# Side-chain swaps in a minibinder against an mRNA interferase

The target was an mRNA interferase from Actinomycetota.

Target sequence: MAGVQPVRVQRGHVWAVALDPTVANEQRGTRPCIVVSNDRFNALPIRQAIVVPLTTRERGFPHHIVVADDGGLNRQSWAMCEAVRAVSTQRFGRFVSTADEETLSTITEQVTLWLSDSG

Starting binder sequence: SEEEERLFAEFLKAFQEALSKKEKILRKVAEGGISEEELKKLGKEFVKAFKELMKKFKNLIKAGVSSEIMLIAKILVMTIFN

Folding the sequences together gives this model.
């Protein structure tokens, strides 16, 4: 029988992720996404990771955070914090790079602010 | 805490159920040939699962669980809605 090795996702990893084109959204298709969920969440038996998709287009929004990584991203990229979502780890393709801690901290703050409200 | 973990586990179970119902609808629509009656039935099942998810979400709020758990729960609910 053929074994499929589970994708091991870690916070700070950038992966190519197949975003579902059957849902009408602006971030469809395969694109780099940064994993922002921590080890505890990533280990849950739900096969989900929380990611922020990246874009190579600079739009100047305060919630689009420049990504500093180890060089695996070949173009300057911004994390679109408003597009944070849970994605099945089955949709992860190849590993791209690792973002630095300052980038992760900034993205986490912006996701938190973006999702903050009174209720 | 043990109560926080239990409530979050209950929430995750409801999330998986709602996600399963949503995925079933998407799959049936993509296959084609689904009757209006069957689609309406599946939609009612999804709405019921989503209401249960929101009930468990409210339980997290009432219990005052950590901000980390609340952020995760909000993102998961958004994923179902989106």
């Amino acid at each position: 029988m053929a074994g499929v090795q589970p994708v091991r996702v870690q916070r700070g990893h950038v992966w190519a992720v197949a975003l579902d084109p059957t849902v009408a959204n602006e971030q469809r298709g395969t694109r780099p996404c940064i994993v922002v969920s921590n080890d505890r969440f990533n280990a849950l038996p739900i096969r989900q990771a929380i990611v922020v998709p990246l874009t190579t287009r600079e739009r100047g929004f305060p919630h689009h955070i420049v990504v500093a990584d180890d060089g695996g991203l070949n173009r300057q990229s911004w994390a679109m914090c408003e597009a944070v979502r849970a994605v099945s780890t089955q949709r992860f393709g190849r590993f791209v790079s690792t973002a630095d801690e300052e980038t992760l901290s900034t993205i986490t703050e912006q996701v938190t602010l973006w999702l903050s409200d009174s209720g | 805490s043990e109560e926080e973990e239990r409530l979050f586990a209950e929430f995750l179970k409801a999330f998986q159920e709602a996600l399963s119902k949503k995925e079933k609808i998407l799959r049936k629509v993509a296959e084609g040939g689904i009757s209006e009656e069957e689609l309406k039935k599946l939609g009612k099942e999804f709405v019921k699962a989503f209401k249960e998810l929101m009930k468990k979400f409210k339980n997290l709020i009432k219990a005052g669980v950590s901000s980390e758990i609340m952020l995760i729960a909000k993102i998961l609910v958004m994923t179902i809605f989106n």

All structures and binding outcomes described here were computed predictions, and none was measured.

## 1. M to A at position 78

Swapping M to A at position 78, in the binder's third helix, was predicted to be deleterious. M78 had rested against target L115, whereas the alanine variant could not be placed reliably on the target. A methyl group was probably too short to cover that hydrophobic spot, and the starting design remained the incumbent.

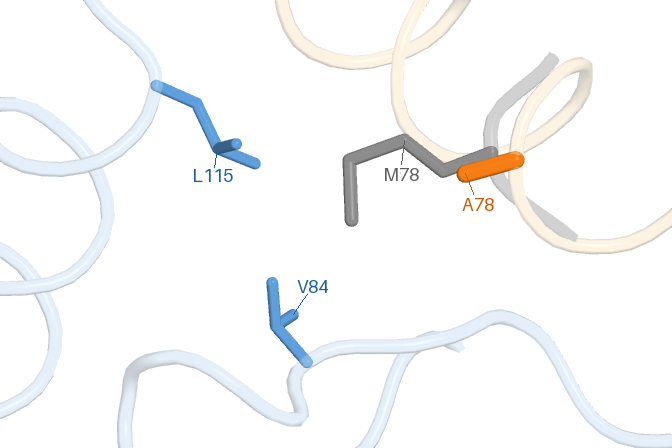
M to A at binder position 78, with the old side chain in gray, the new one in orange, and target V84 and L115 in blue. Dashes in these pictures mark polar contacts in a single prediction; the text counts only contacts that most of the models share.

## 2. E to T at position 68

The variant with E to T at position 68, also in the third helix, ranked about level with the incumbent and was not kept. Binder E68 had hydrogen-bonded to target N38, which the shorter threonine only grazed. That bond therefore seemed to contribute little.

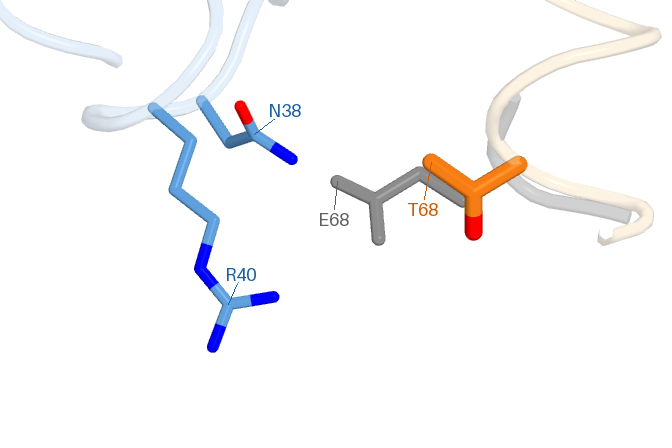
E to T at binder position 68, beside target N38 and R40.

## 3. M to Y at position 78

Changing M to Y at position 78 brought a large predicted gain, and this variant became the incumbent. Where methionine had packed against target L115, tyrosine lay against E82, V84 and L115 and hydrogen-bonded to the target's W114 and E82 backbone. Nearby, binder I75 picked up target V111, while binder L71 and I72 lost their packing against target L115 and I50, respectively. A ring tipped with a hydroxyl appeared well suited to a site that combined hydrophobic surface with polar partners.

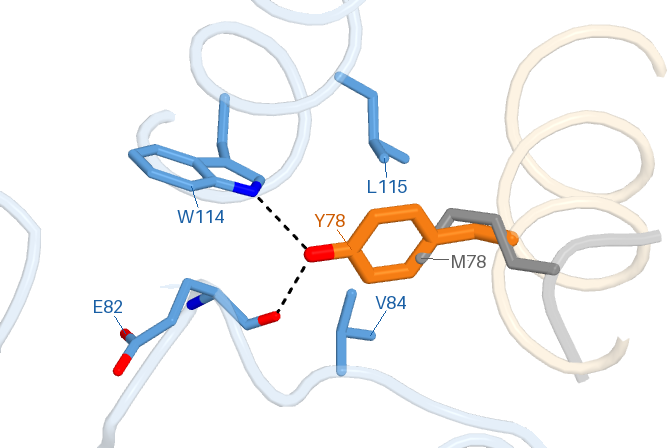
M to Y at binder position 78, among target E82, V84, W114 and L115.

## 4. F to L at position 15

With F to L at position 15, in the first helix, the design ranked far lower and was set aside. Binder F15 had made only glancing contact with target Q48 and A86, yet the leucine variant had no dependable binding mode. Such light contacts did not explain the loss, although the ring may have helped support the binder's own fold.

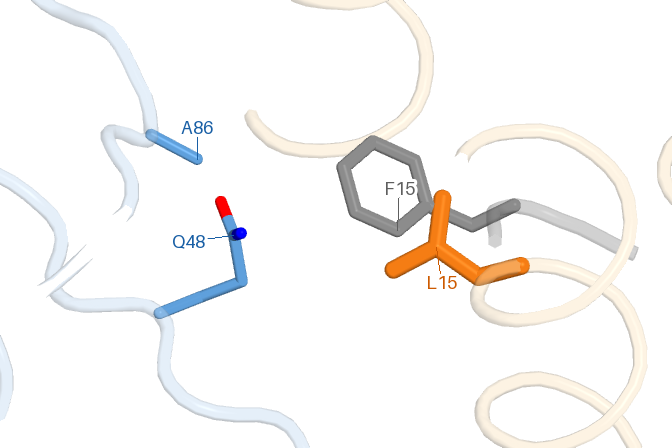
F to L at binder position 15, near target Q48 and A86.

## 5. I to Q at position 75

The swap of I to Q at position 75, in the third helix, was expected to hurt badly, so the incumbent stayed. Binder I75 had nestled among target I50, V84, R85, V111 and L115. With glutamine, the arrangement of the complex became uncertain, plausibly because a polar amide is costly to bury in mostly hydrophobic surroundings.

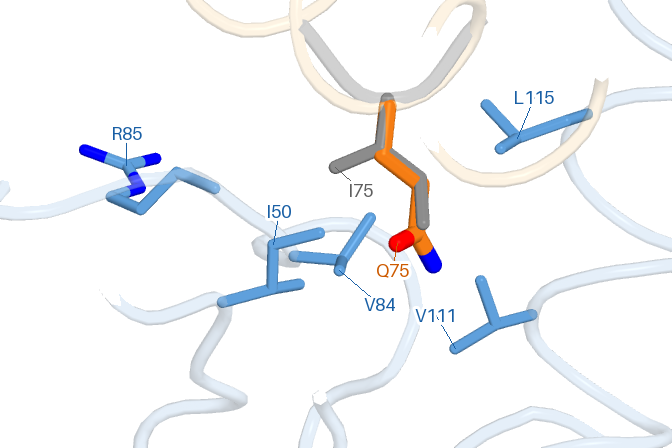
I to Q at binder position 75, laid onto the earlier design's pose, with target I50, V84, R85, V111 and L115.

## 6. Q to M at position 16

The variant carrying Q to M at position 16, in the first helix, outperformed the incumbent in silico and replaced it. Both side chains leaned on target I46. Since the partner was unchanged, the gain may have come from meeting its nonpolar surface with a thioether in place of an amide.

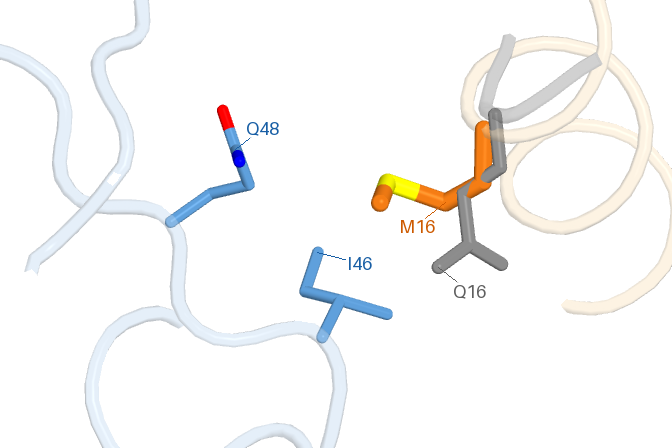
Q to M at binder position 16, alongside target I46 and Q48.

## 7. L to K at position 71

A large predicted loss followed the swap of L to K at position 71, in the third helix, and leucine was retained. Binder L71 had brushed target T112 and L115, while lysine kept just a faint touch with T112. The small change in contacts hardly accounted for the result. Bringing a charge to the edge of the hydrophobic patch was a possible cause.

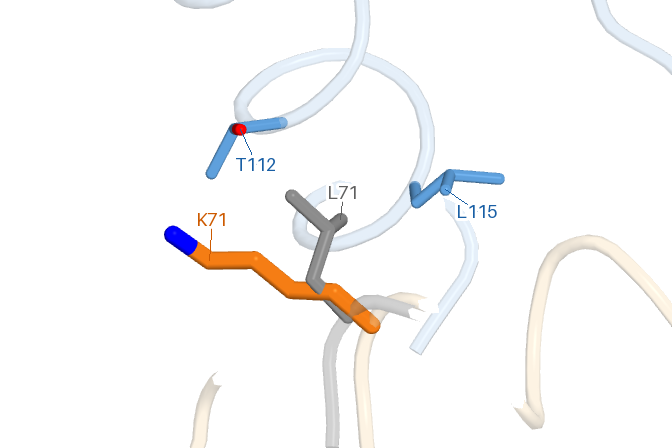
L to K at binder position 71, next to target T112 and L115.

## 8. Y to R at position 78

Exchanging Y to R at position 78 ranked lower, leaving the incumbent in place. Arginine preserved the hydrogen bond to the target's E82 backbone and the contact with L115, but gave up the bond to W114 and the packing against E82 and V84. Binder I75 also lost target V111. Binder F15, L71 and I72 settled against target Q48, L115 and I50, respectively, which apparently did not make up for the missing ring and hydroxyl.

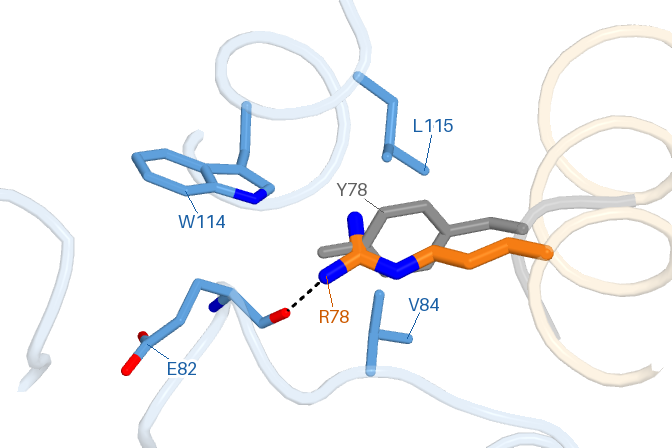
Y to R at binder position 78, with target E82, V84, W114 and L115.

## 9. F to Q at position 81

The swap of F to Q at position 81, near the end of the third helix, was predicted to be beneficial and was carried forward. Neither residue made lasting contact with the target, so the contacts offered no explanation. If the position faced solvent, a polar side chain may simply have suited it better.

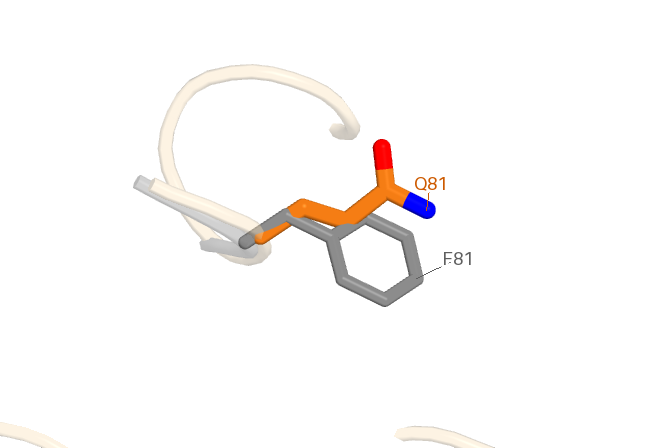
F to Q at binder position 81, with no target residue close enough to be drawn.

## 10. T to V at position 79

The variant with T to V at position 79, in the third helix, underperformed severely in silico and was dropped. Binder T79 had sat against target A86 and hydrogen-bonded to its backbone. Valine contacted target R85 instead, and binder I75 lost its packing against target V84. Because valine is close to threonine in size, the missing hydroxyl was the likeliest cause.

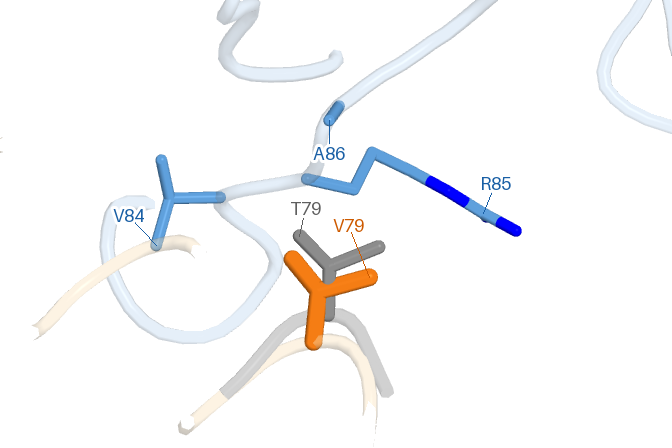
T to V at binder position 79, beside target V84, R85 and A86.

## 11. Y to R at position 78, with Q81 present

Repeated on the incumbent that now carried Q81, Y to R at position 78 again gave a predicted loss and was not adopted. Arginine still reached the target's E82 backbone and L115, but lacked tyrosine's contacts with V84 and W114. Binder L71 shifted from target T112 to L115, and binder I75 lost target V111. The repeat suggested that the backbone bond could not account for all of tyrosine's advantage.

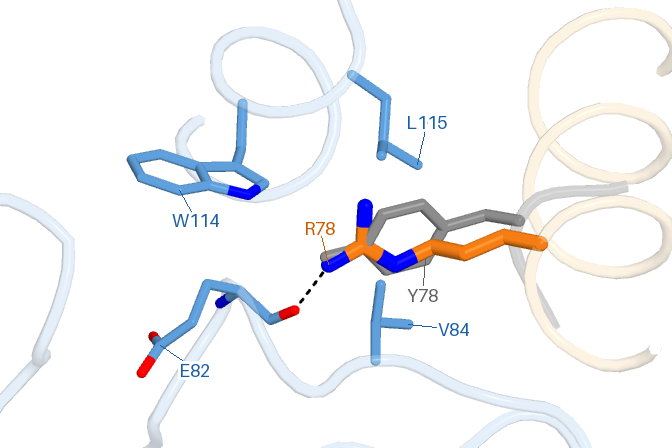
Y to R at position 78 of the Q81 binder, among target E82, V84, W114 and L115.

## 12. R to K at position 27

Swapping R to K at position 27, in the first helix, was predicted to be neutral, and the incumbent stood. Neither side chain engaged the target consistently, and both carried a positive charge, which fitted the lack of effect.

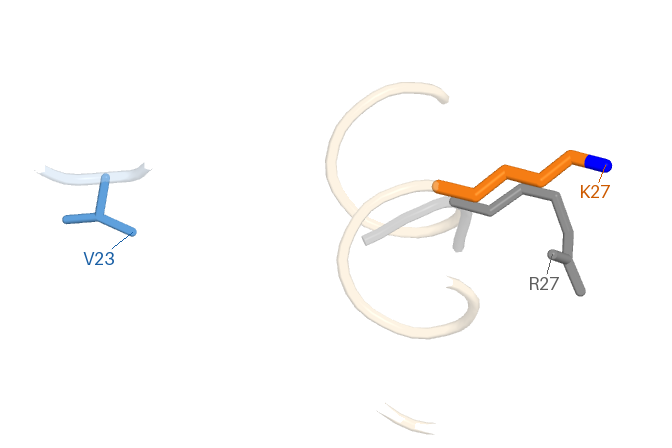
R to K at binder position 27, with target V23.

## 13. Y to M at position 78

The reversion of Y to M at position 78 was expected to hurt, and tyrosine stayed. Methionine held on to target L115 but lost the packing against V84 and the hydrogen bonds to W114 and the E82 backbone. As in variant 11, binder L71 moved from target T112 to L115, and binder I75 parted from target V111. Tyrosine's predicted advantage thus persisted with M16 and Q81 in the binder.

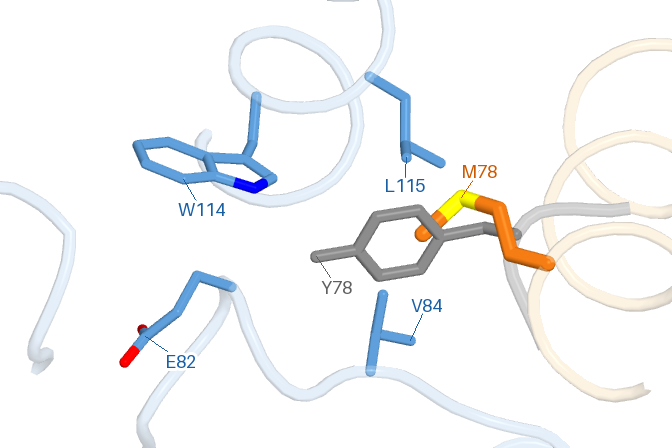
Y to M at binder position 78, near target E82, V84, W114 and L115.

## 14. I to L at position 75

The design with I to L at position 75 ranked far lower than the incumbent and was discarded. Leucine still met target I50, V84 and L115 but missed V111, while binder L12 gained a contact with target L44. These isomers have similar hydrophobicity, so the result pointed to shape, with isoleucine's branching probably fitting the patch more closely.

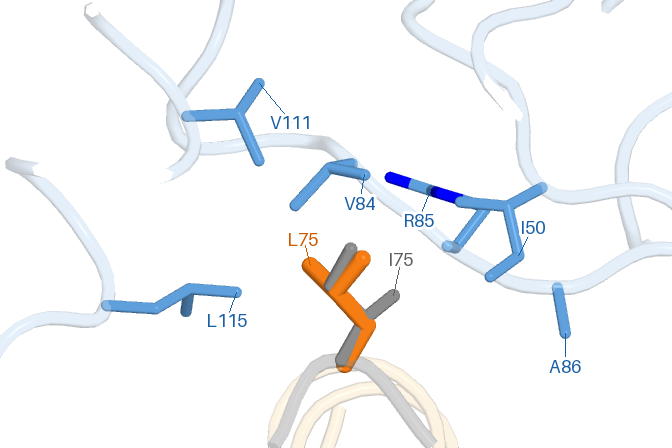
I to L at binder position 75, among target I50, V84, R85, A86, V111 and L115.

## 15. I to F at position 75

Changing I to F at position 75 was predicted to be strongly deleterious, and the incumbent was kept. Isoleucine had fitted against target I50, V84, V111 and L115, but no trustworthy placement emerged for the phenylalanine variant. The ring may have been too bulky. Together with glutamine and leucine, it implied that this site needed both nonpolar character and a particular shape.

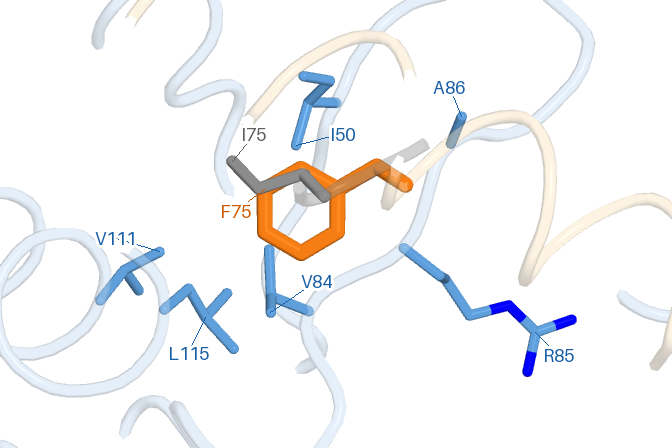
I to F at binder position 75, with target I50, V84, R85, A86, V111 and L115.

## 16. A to E at position 30

The swap of A to E at position 30, in the first helix, left the ranking essentially unchanged and was not carried forward. Neither residue had a persistent partner on the target. Elsewhere, a salt bridge between binder E5 and target R40 disappeared at no evident cost.

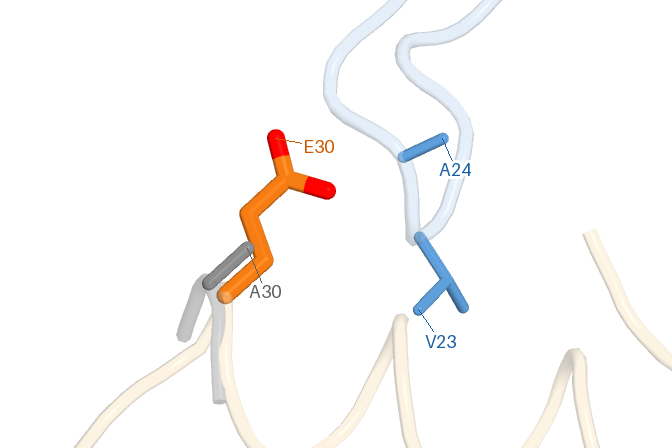
A to E at binder position 30, with target V23 and A24.

## 17. L to I at position 26

Neither a predicted gain nor a loss came from L to I at position 26, in the first helix, so the incumbent remained. Both side chains lacked stable contact with the target. The salt bridge from binder E5 to target R40 was again absent, which suggested that it was dispensable.

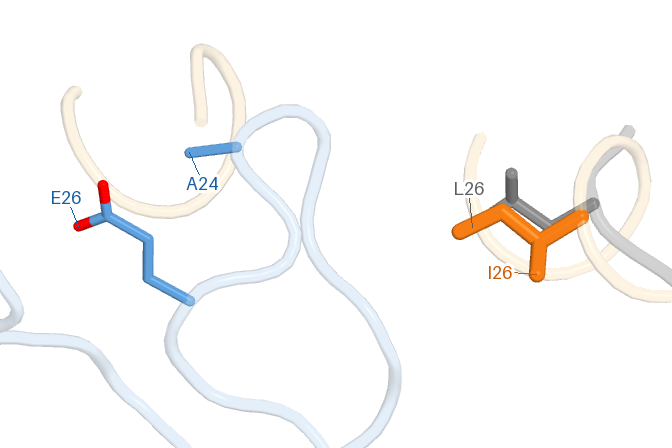
L to I at binder position 26, with target A24 and E26.

## The best design and what the predictions favored

The best design combined M to Y at position 78, Q to M at position 16 and F to Q at position 81. It ranked far higher than the start, and its interface was predicted with confidence.

Final binder sequence: SEEEERLFAEFLKAFMEALSKKEKILRKVAEGGISEEELKKLGKEFVKAFKELMKKFKNLIKAGVSSEIMLIAKILVYTIQN

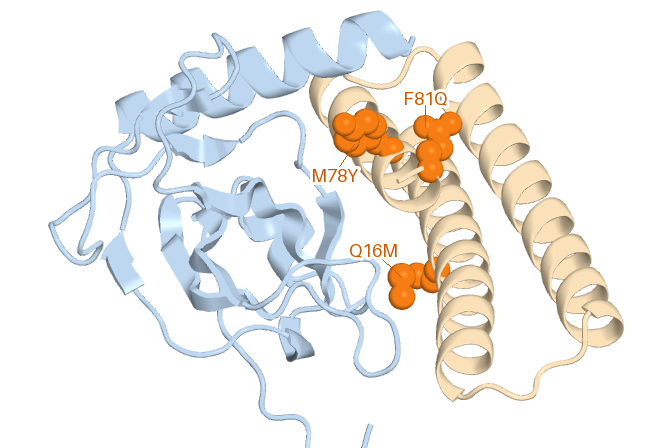
The whole final complex, with the target in pale blue, the binder in pale orange and the side chains that differ from the start as orange spheres.

The predictions favored a binder whose third helix covered the target's hydrophobic patch and formed hydrogen bonds around it. Isoleucine was preferred at position 75, against target I50, V84, V111 and L115. Tyrosine did best at position 78, where it packed against target V84 and L115 and bonded to W114 and the E82 backbone. Position 79 favored threonine, probably for its bond to the target's A86 backbone, and position 71 favored leucine over lysine beside target T112. Binder I72 and L76 covered target F41 but were never varied.

On the binder's first helix, the predictions preferred methionine at position 16, against target I46, and phenylalanine over leucine at position 15. Glutamine was favored over phenylalanine at position 81 despite making no regular contact. The swaps tried at binder positions 26, 27, 30 and 68 made little difference, and the polar links to target N38 and R40 appeared optional.

The changes to avoid, by these predictions, were a polar, bulkier or differently branched residue at binder position 75, a positive charge at 71, removal of the hydroxyl at 79, and loss of the aromatic side chain at 15 or 78.